# Mutating a minibinder against phytanoyl-CoA dioxygenase

A glutamate juts from a helix of bacterial phytanoyl-CoA dioxygenase, placing a negative charge beside a nonpolar patch of leucine, methionine and alanines. Nearby loops add aspartates and an arginine. This is the target site for a 92-residue minibinder.

Target sequence: MTINASLERTELFQQDGFALTGPLLSPEEVEAYRDVYDQMLSGRIESGDKRSDLGSHVPRKEGVEENITQIMWPSALHPPLLRMPLHSRALAVARELIGDDAVLDFDMLIHKAPHTGVPTPWHQDAAYWVDLPDTRAVSIWMALDEATLDNGCMWYVRGSHREPLRVHRPTSDGRNIECDCSEDEPGATAVPLSPGEGVAHSGTTLHYSRGNTTDHTRRAYILNYRPAAMIQLEREQGMDHGLENNERKVRNKNAETAGS

Starting binder: MSEEERRREERRRKLLREAEELFREELEEIKRFYREHGDEEENGDGVLQIRFENIILAFVPRTGSLIVYLRDPETGKWEVLTVQLDKEELKR

Folding the sequences together gives this model.
Amino acid sequence: MTINASLERTELFQQDGFALTGPLLSPEEVEAYRDVYDQMLSGRIESGDKRSDLGSHVPRKEGVEENITQIMWPSALHPPLLRMPLHSRALAVARELIGDDAVLDFDMLIHKAPHTGVPTPWHQDAAYWVDLPDTRAVSIWMALDEATLDNGCMWYVRGSHREPLRVHRPTSDGRNIECDCSEDEPGATAVPLSPGEGVAHSGTTLHYSRGNTTDHTRRAYILNYRPAAMIQLEREQGMDHGLENNERKVRNKNAETAGS
Amino acid sequence: MSEEERRREERRRKLLREAEELFREELEEIKRFYREHGDEEENGDGVLQIRFENIILAFVPRTGSLIVYLRDPETGKWEVLTVQLDKEELKR
Repeated sequence: MTINASLERTELFQQDGFALTGPLLSPEEVEAYRDVYDQMLSGRIESGDKRSDLGSHVPRKEGVEENITQIMWPSALHPPLLRMPLHSRALAVARELIGDDAVLDFDMLIHKAPHTGVPTPWHQDAAYWVDLPDTRAVSIWMALDEATLDNGCMWYVRGSHREPLRVHRPTSDGRNIECDCSEDEPGATAVPLSPGEGVAHSGTTLHYSRGNTTDHTRRAYILNYRPAAMIQLEREQGMDHGLENNERKVRNKNAETAGS
Repeated sequence: MSEEERRREERRRKLLREAEELFREELEEIKRFYREHGDEEENGDGVLQIRFENIILAFVPRTGSLIVYLRDPETGKWEVLTVQLDKEELKR
């Protein structure tokens, strides 16, 4: 039942800290997003300082431009994306999960190149953010390519969103933050996805993804949603997730020391 | 109730009165925003924000919800309240 499935998704999100969105894009719509992504990768759509390699601490294999390509703010780089179907469909899911005052906070594209094997470390998104009074948040991770265990699908720790933030530290290359966690953590769950499907996670859910050891690219589109008033408060403190300033560090005081 | 709890409750009541006054002062702006955006489908992302000192009002035109953020001026701690506005009054 469609109504019951929506209620079940919201209950699972609250219980687990993540939930499947169901299909967000048709195969034809996925191809349209792949075309935009490829224009950004090739440089036909310029990305400037919004593009980085999140895996730059690992030497690149010959012929690989970046181990993990991140392009922040694709919707600012290519405004027509805001009128394509994903943004409105993801917004509707976000509002179902965290409330009608949710708006787009930022978006990003993540590409894991074939054969690189570089993981995205365990972390909680809120560790990046300024500590704010209203902590409602959801990130929607949408697969543009099939996401599997071997190419870096998402992993979550079920229920971790209800616990205090873990201590985070920057990685040695300064491109990520990380905390102590592993696949052996009780409740650790892999979430494989078909192209056009997504998974929503709360801002405090522990998550990570393995490196891509396959012959296939793994592309994903991530959209983050928070209450509009909280986004504004964060922008006033100078944090815009790379729109004008792109510094990756632990900002949440509760993630700088244990149990703060 | 302790003295500290009493003083905190007095500050909270003052903040609520200030939020009500801000709402009244800005009601015509809220109504204008509702008329402009209240018929938008779910893919609309407009939320009207009105800020004054320790108060934030965030109005959602699609549902008529008003989210009220109150910051205690002494502790810096926030309280969040949601109020459902009467859509018929907003149309007037």

None of these binders has been made or assayed, so every structure and outcome is a computed prediction. Each mutant is built on the best design so far, the baseline, and compared with it. All mutations are in the binder.

## N43Y and I56L

The binder's N43, in a loop, rests against target S88, while I56, on the second strand, touches target L233. Do N43Y and I56L improve binding? Yes, predicted binding goes up, and both join the baseline.

Y43 makes no lasting contact, but L56 reaches target A229 as well as L233. Binder D45 gains a backbone hydrogen bond to target R95, and binder Q49 shifts its hydrogen bond from the target's A228 backbone to that of A229. Leucine may fit the helix better, though neither mutation is tested alone.

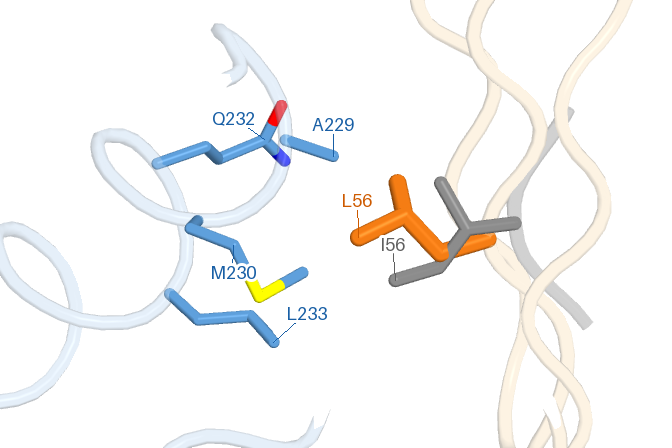
I56L, with the old side chain in gray, the new one in orange, and target A229, M230, Q232 and L233 in blue. The close-ups each come from a single predicted structure, whose polar contacts are dashed; some don't hold up in repeat predictions, and the text doesn't count them.

## R51M and L56F

On the binder's first strand, R51 forms a salt bridge with target E236, while L56 lies against target A229 and L233. What happens with R51M and L56F? Predicted binding drops sharply.

M51 only grazes target L233 and E236. F56 keeps leucine's partners and adds target Q232, which binder Q49 stops touching. The lost charge pair is a likely cost, and the bulky ring may be another.

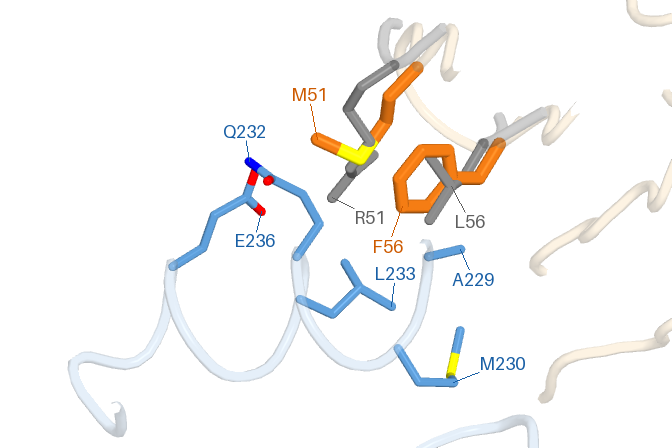
L56F and R51M beside target A229, Q232, L233 and E236.

## V60S and Y69H

Binder V60, on the second strand, sits against target D100 and D101. Y69, on the third, hydrogen-bonds to target D134 and touches A229 and M230. In which direction do V60S and Y69H push binding? Steeply downward, the prediction says.

The mutant cannot be placed reliably, so there are no new contacts to inspect. Serine offers less packing surface, and histidine may fall short of where tyrosine's hydroxyl reaches.

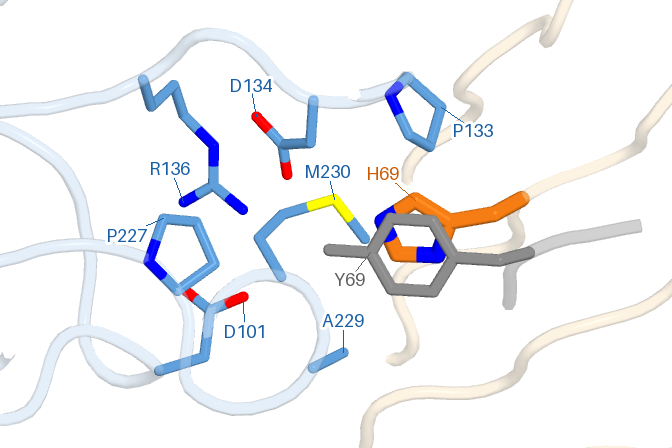
Y69H with target residues including D134, A229 and M230.

## R51N and W78Y

Binder R51 pairs with target E236, and W78, on the fourth strand, leans on target P133. Do R51N and W78Y help? No, the mutant is predicted to bind far worse.

No dependable arrangement of the complex emerges. Short, neutral asparagine cannot form a salt bridge, and a smaller ring may cover the proline less well.

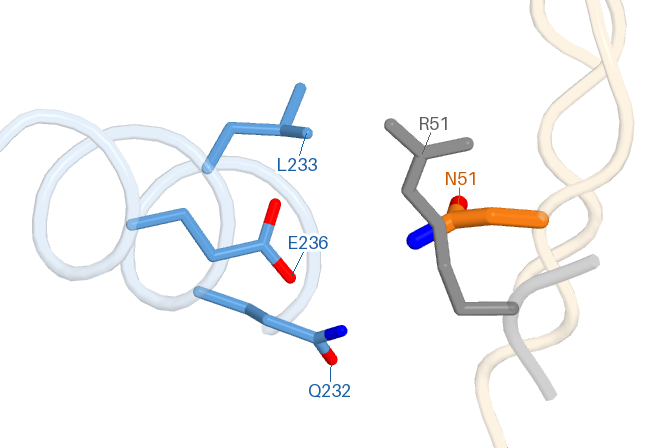
R51N near target Q232, L233 and E236.

## Q49N and I67V

Binder Q49, on the first strand, touches target A228 and Q232 and hydrogen-bonds to the A229 backbone. I67, on the third strand, contacts target D101. What happens with Q49N and I67V? Binding is expected to rise, and both mutations carry forward.

N49 stays against target A228 and hydrogen-bonds to its backbone and to Q232, while V67 merely brushes target D101. The shorter amide seems well placed for this helix, although the valine may contribute too.

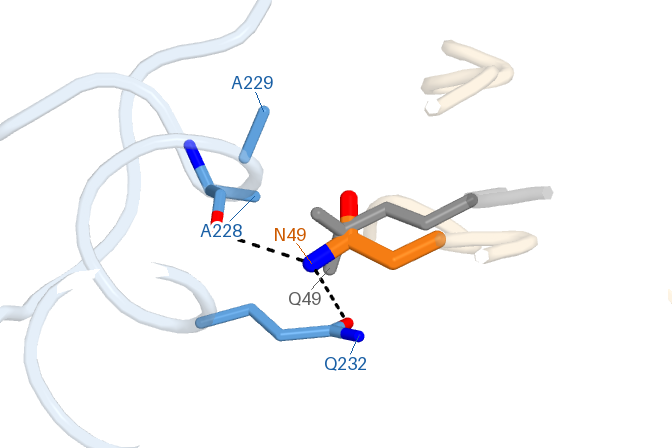
Q49N beside target A228, A229 and Q232.

## R51K and L56I

Binder R51 bridges to target E236, and L56 spans target A229 and L233. Which way do R51K and L56I move binding? Far downward, as modelled.

K51 keeps the salt bridge and touches target L233, but I56 reaches only A229, and binder W78 also loses L233. With the charge pair intact, suspicion falls on isoleucine, whose branch near the backbone may fit less well.

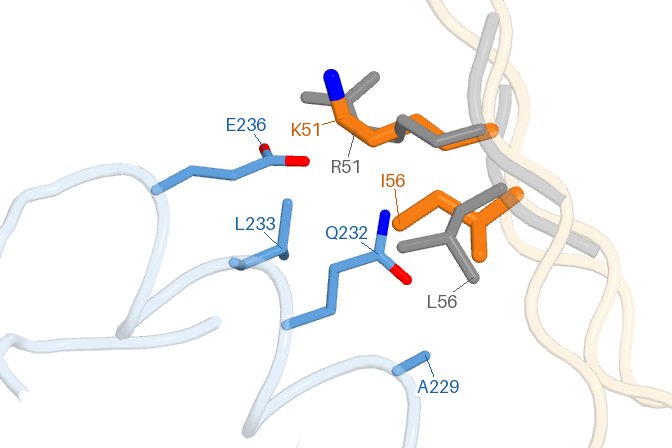
R51K and L56I with target A229, Q232, L233 and E236.

## E26R and Y43F

Neither E26, in the binder's first helix, nor its loop residue Y43 holds a steady contact with the target. Do E26R and Y43F strengthen binding? No, predicted binding stays about the same, and the baseline stands.

The new side chains also stay unengaged, which probably explains why reversing a charge and removing a hydroxyl matter so little.

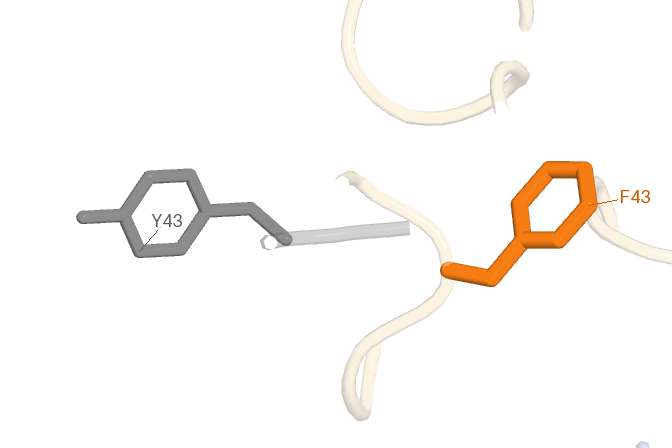
Y43F, with the old binder overlaid on the new pose and no target residue close enough to draw.

## V47P and R51E

The binder's loop residue V47 nestles among target D101, V103 and A228, while R51 pairs with target E236. What becomes of binding with V47P and R51E? It is predicted to fall a long way.

P47 keeps valine's partners. E51 hydrogen-bonds to target Q232 and picks up the target's R251 to K253 stretch, which binder L22 and E26 also contact. But E51 sits close to the negative target E236, and swapping attraction for repulsion plausibly outweighs those additions.

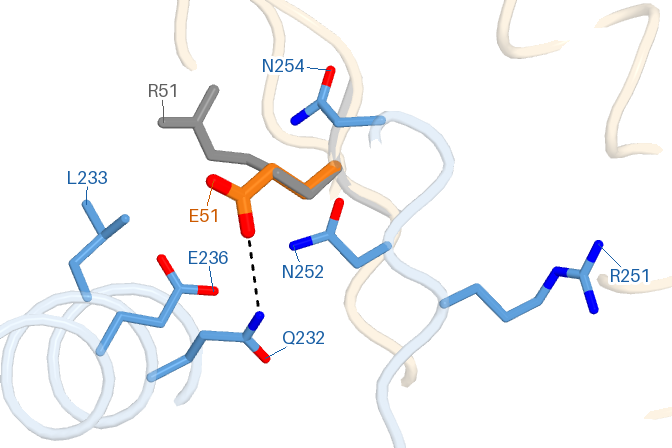
R51E near target Q232, E236, R251 and N252, with the old binder overlaid on the new pose.

## R51T and A58M

Binder A58, on the second strand, just skims target A229, and R51 has its bridge to target E236. Where do R51T and A58M take binding? Sharply downward, by the computation.

The binder's placement becomes uncertain. Threonine gives up the charge, and methionine may crowd a space suited to alanine, but there are no contacts to confirm either explanation.

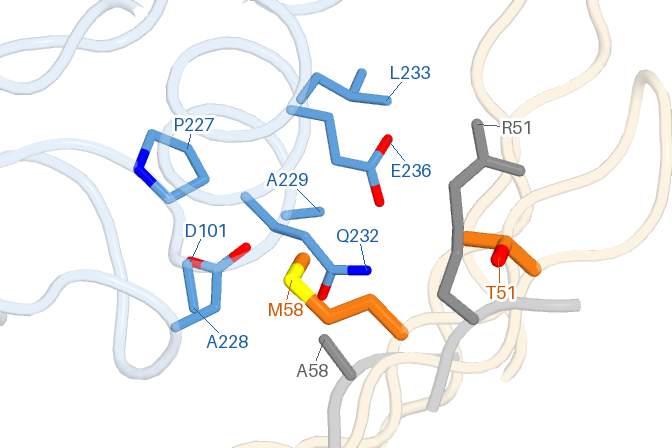
R51T and A58M with target residues including D101, A229 and E236.

## V47I and R51M

Binder V47 touches target D101, V103 and A228, and R51 offsets the charge of target E236. Do V47I and R51M make a better binder? No, modelled binding is much weaker.

I47 retains the same neighbors, and M51 settles against target L233. Nonpolar packing there appears a poor substitute for the salt bridge, though isoleucine may share the blame.

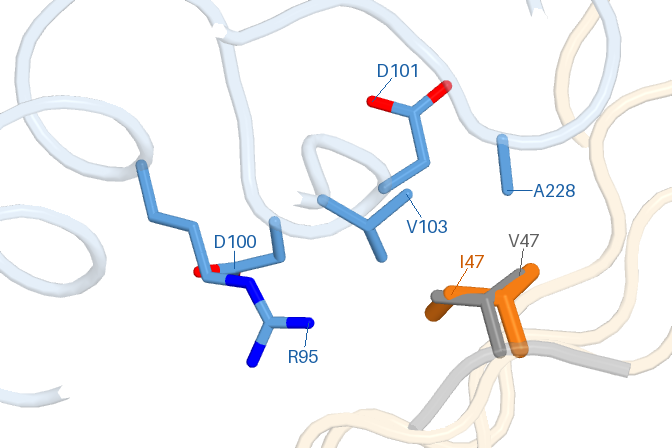
V47I among target R95, D100, D101, V103 and A228.

## N49E and R62K

Binder N49 hydrogen-bonds to target Q232 and the A228 backbone, while R62, in a loop, lies near the similarly positive target R95. What happens with N49E and R62K? Binding is expected to drop heavily.

K62 has no stable contact. E49 touches target A228, A229 and Q232 but loses the hydrogen bonds. A carboxylate cannot donate to a backbone carbonyl as an amide can, which may cost more than easing the repulsion saves.

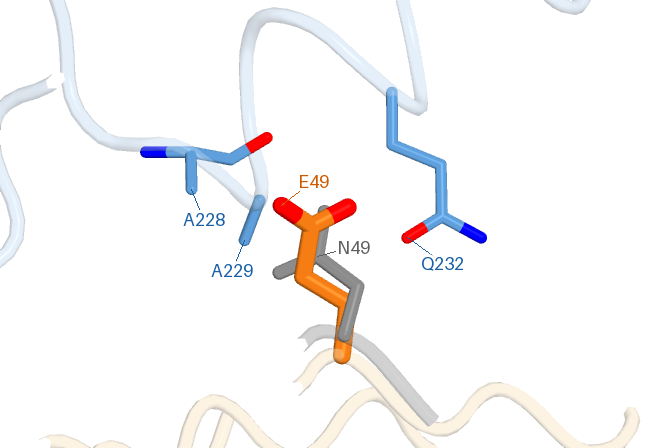
N49E beside target A228, A229 and Q232.

## D45N and Y69R

The binder's loop residue D45 touches target L91 and makes a backbone hydrogen bond to R95. Binder Y69 bonds to target D134 and lies against A229 and M230. In which direction do D45N and Y69R push binding? Strongly downward, in the prediction.

No trustworthy pose results. Arginine might seem a natural partner for an aspartate, but it probably cannot reproduce the ring's packing. Losing the charge at binder position 45 could also matter.

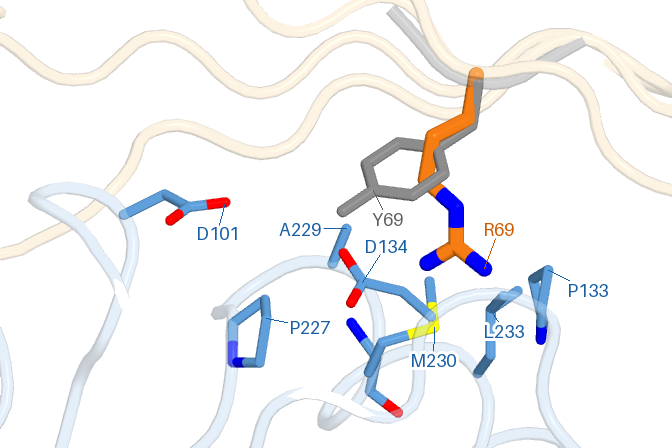
Y69R, overlaid on the earlier design's pose, near target D134, A229 and M230.

## D45S and R51G

Binder D45 engages target L91 and R95, and R51 engages target E236. Do D45S and R51G improve binding? No, it is predicted to be far worse.

S45 hardly reaches target R95, and G51 has no lasting contact. Binder N49 gains a hydrogen bond to target A229, but binder L56 loses that alanine and W78 loses target L233. Trimming both side chains seems to loosen separate parts of the interface.

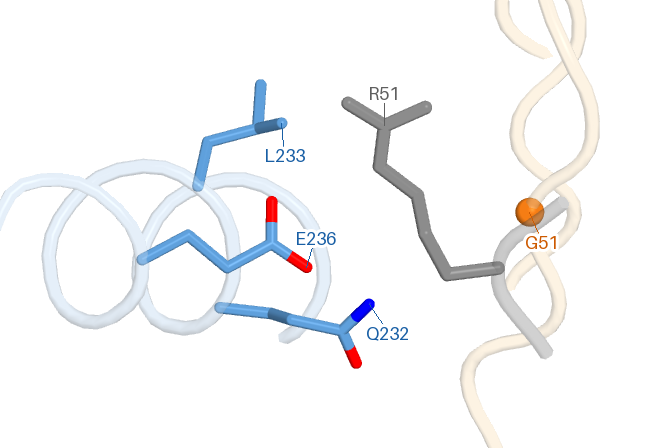
R51G near target Q232, L233 and E236.

## V47I and L56I

Binder V47 meets target D101, V103 and A228, and L56 covers target A229 and L233. What do the conservative swaps V47I and L56I do to binding? They are predicted to weaken it greatly.

I47 keeps its contacts, but I56 now touches only target L233, which binder W78 loses. Isoleucine again fails to span the patch that leucine covers, a plausible cause, though extra bulk at binder position 47 may also hurt.

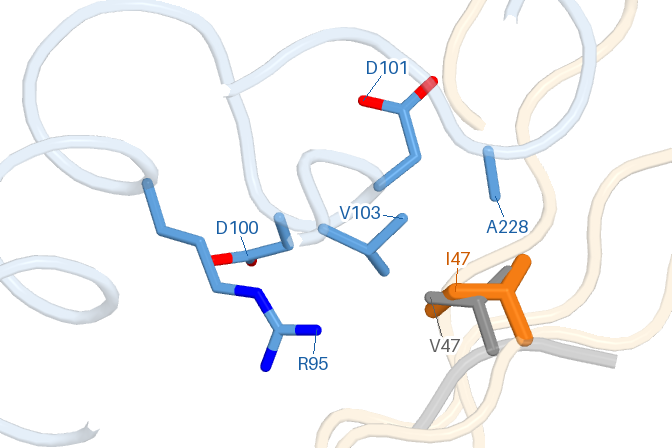
V47I with target residues including D101, V103 and A228.

## G38E and R51K

The binder's loop residue G38 has no regular target partner, while R51 pairs with target E236. Which way do G38E and R51K push binding? Upward, as computed, and both enter the baseline.

K51 preserves the salt bridge, and E38 makes no steady contact. Binder D45 gains a salt bridge to target R95 and Y69 packs against target D134, though W78 loses target L233. The credit cannot be divided, but lysine is evidently acceptable, which points further toward L56I as the trouble in its earlier pairing.

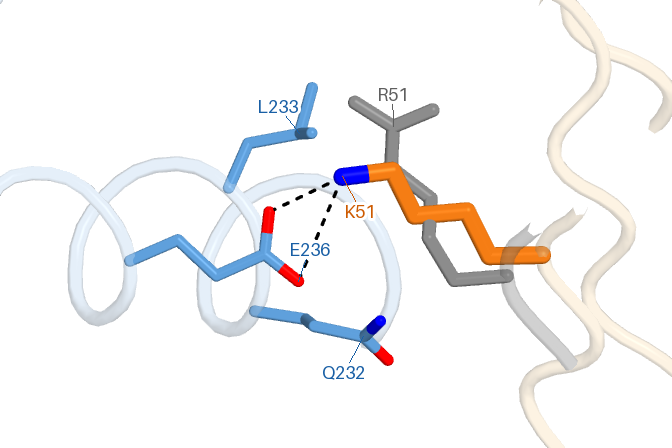
R51K beside target Q232, L233 and E236.

## D45W and W78M

Binder D45 now touches target L91 and holds R95 through both backbone and charge, while W78 rests on target P133. Do D45W and W78M improve binding? No, predicted binding falls steeply, and neither is kept.

M78 still contacts target P133, but W45 finds no stable partner. Losing the aspartate's interactions is the likelier cause, although methionine may be an imperfect replacement for the ring.

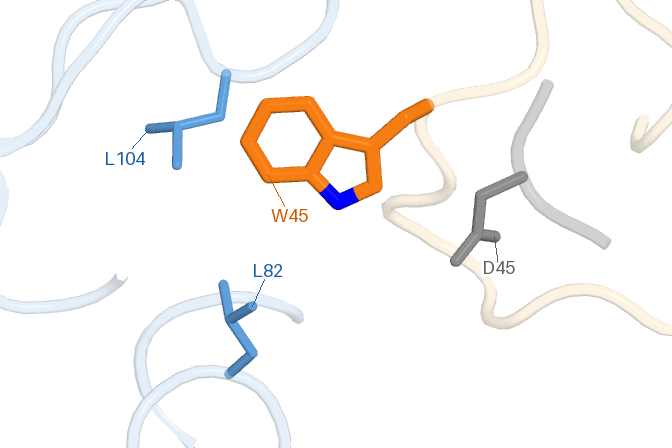
D45W near target L82 and L104, with the old binder overlaid on the new pose.

## What this target wants

The best design carries G38E, N43Y, Q49N, R51K, I56L and I67V. It is predicted to bind far better than the start, with a confidently modelled interface.

Final binder: MSEEERRREERRRKLLREAEELFREELEEIKRFYREHEDEEEYGDGVLNIKFENILLAFVPRTGSLVVYLRDPETGKWEVLTVQLDKEELKR

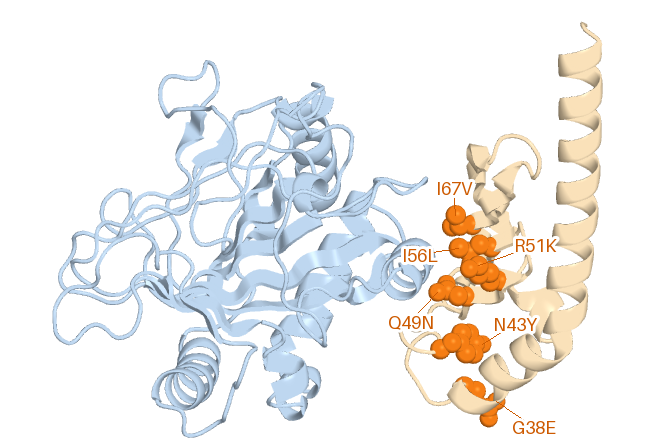
The final complex, with the target in pale blue, the binder in pale orange and the side chains that differ from the start as orange spheres.

Most consistently, the predictions favor a positive charge at binder position 51, facing target E236. Lysine or arginine can serve, whereas every mutant with a neutral or acidic residue there fares far worse. Along the same target helix, they favor leucine at binder position 56 to span A229 and L233, and an amide, preferably asparagine, at 49 to bond with Q232 and the A228 backbone.

Elsewhere, the favored binder keeps D45 against target L91 and R95, V47 and V60 around target D101, Y69 between target D134 and the helix, and W78 on target P133. Binder positions 26, 38 and 43 make no steady contact in the final complex.

The predictions argue against isoleucine or phenylalanine at binder position 56, an acid at 49 or 51, and replacing binder D45 or Y69. Because the mutations come in pairs, these preferences are inferences, firmest where the same pattern recurs with different partners.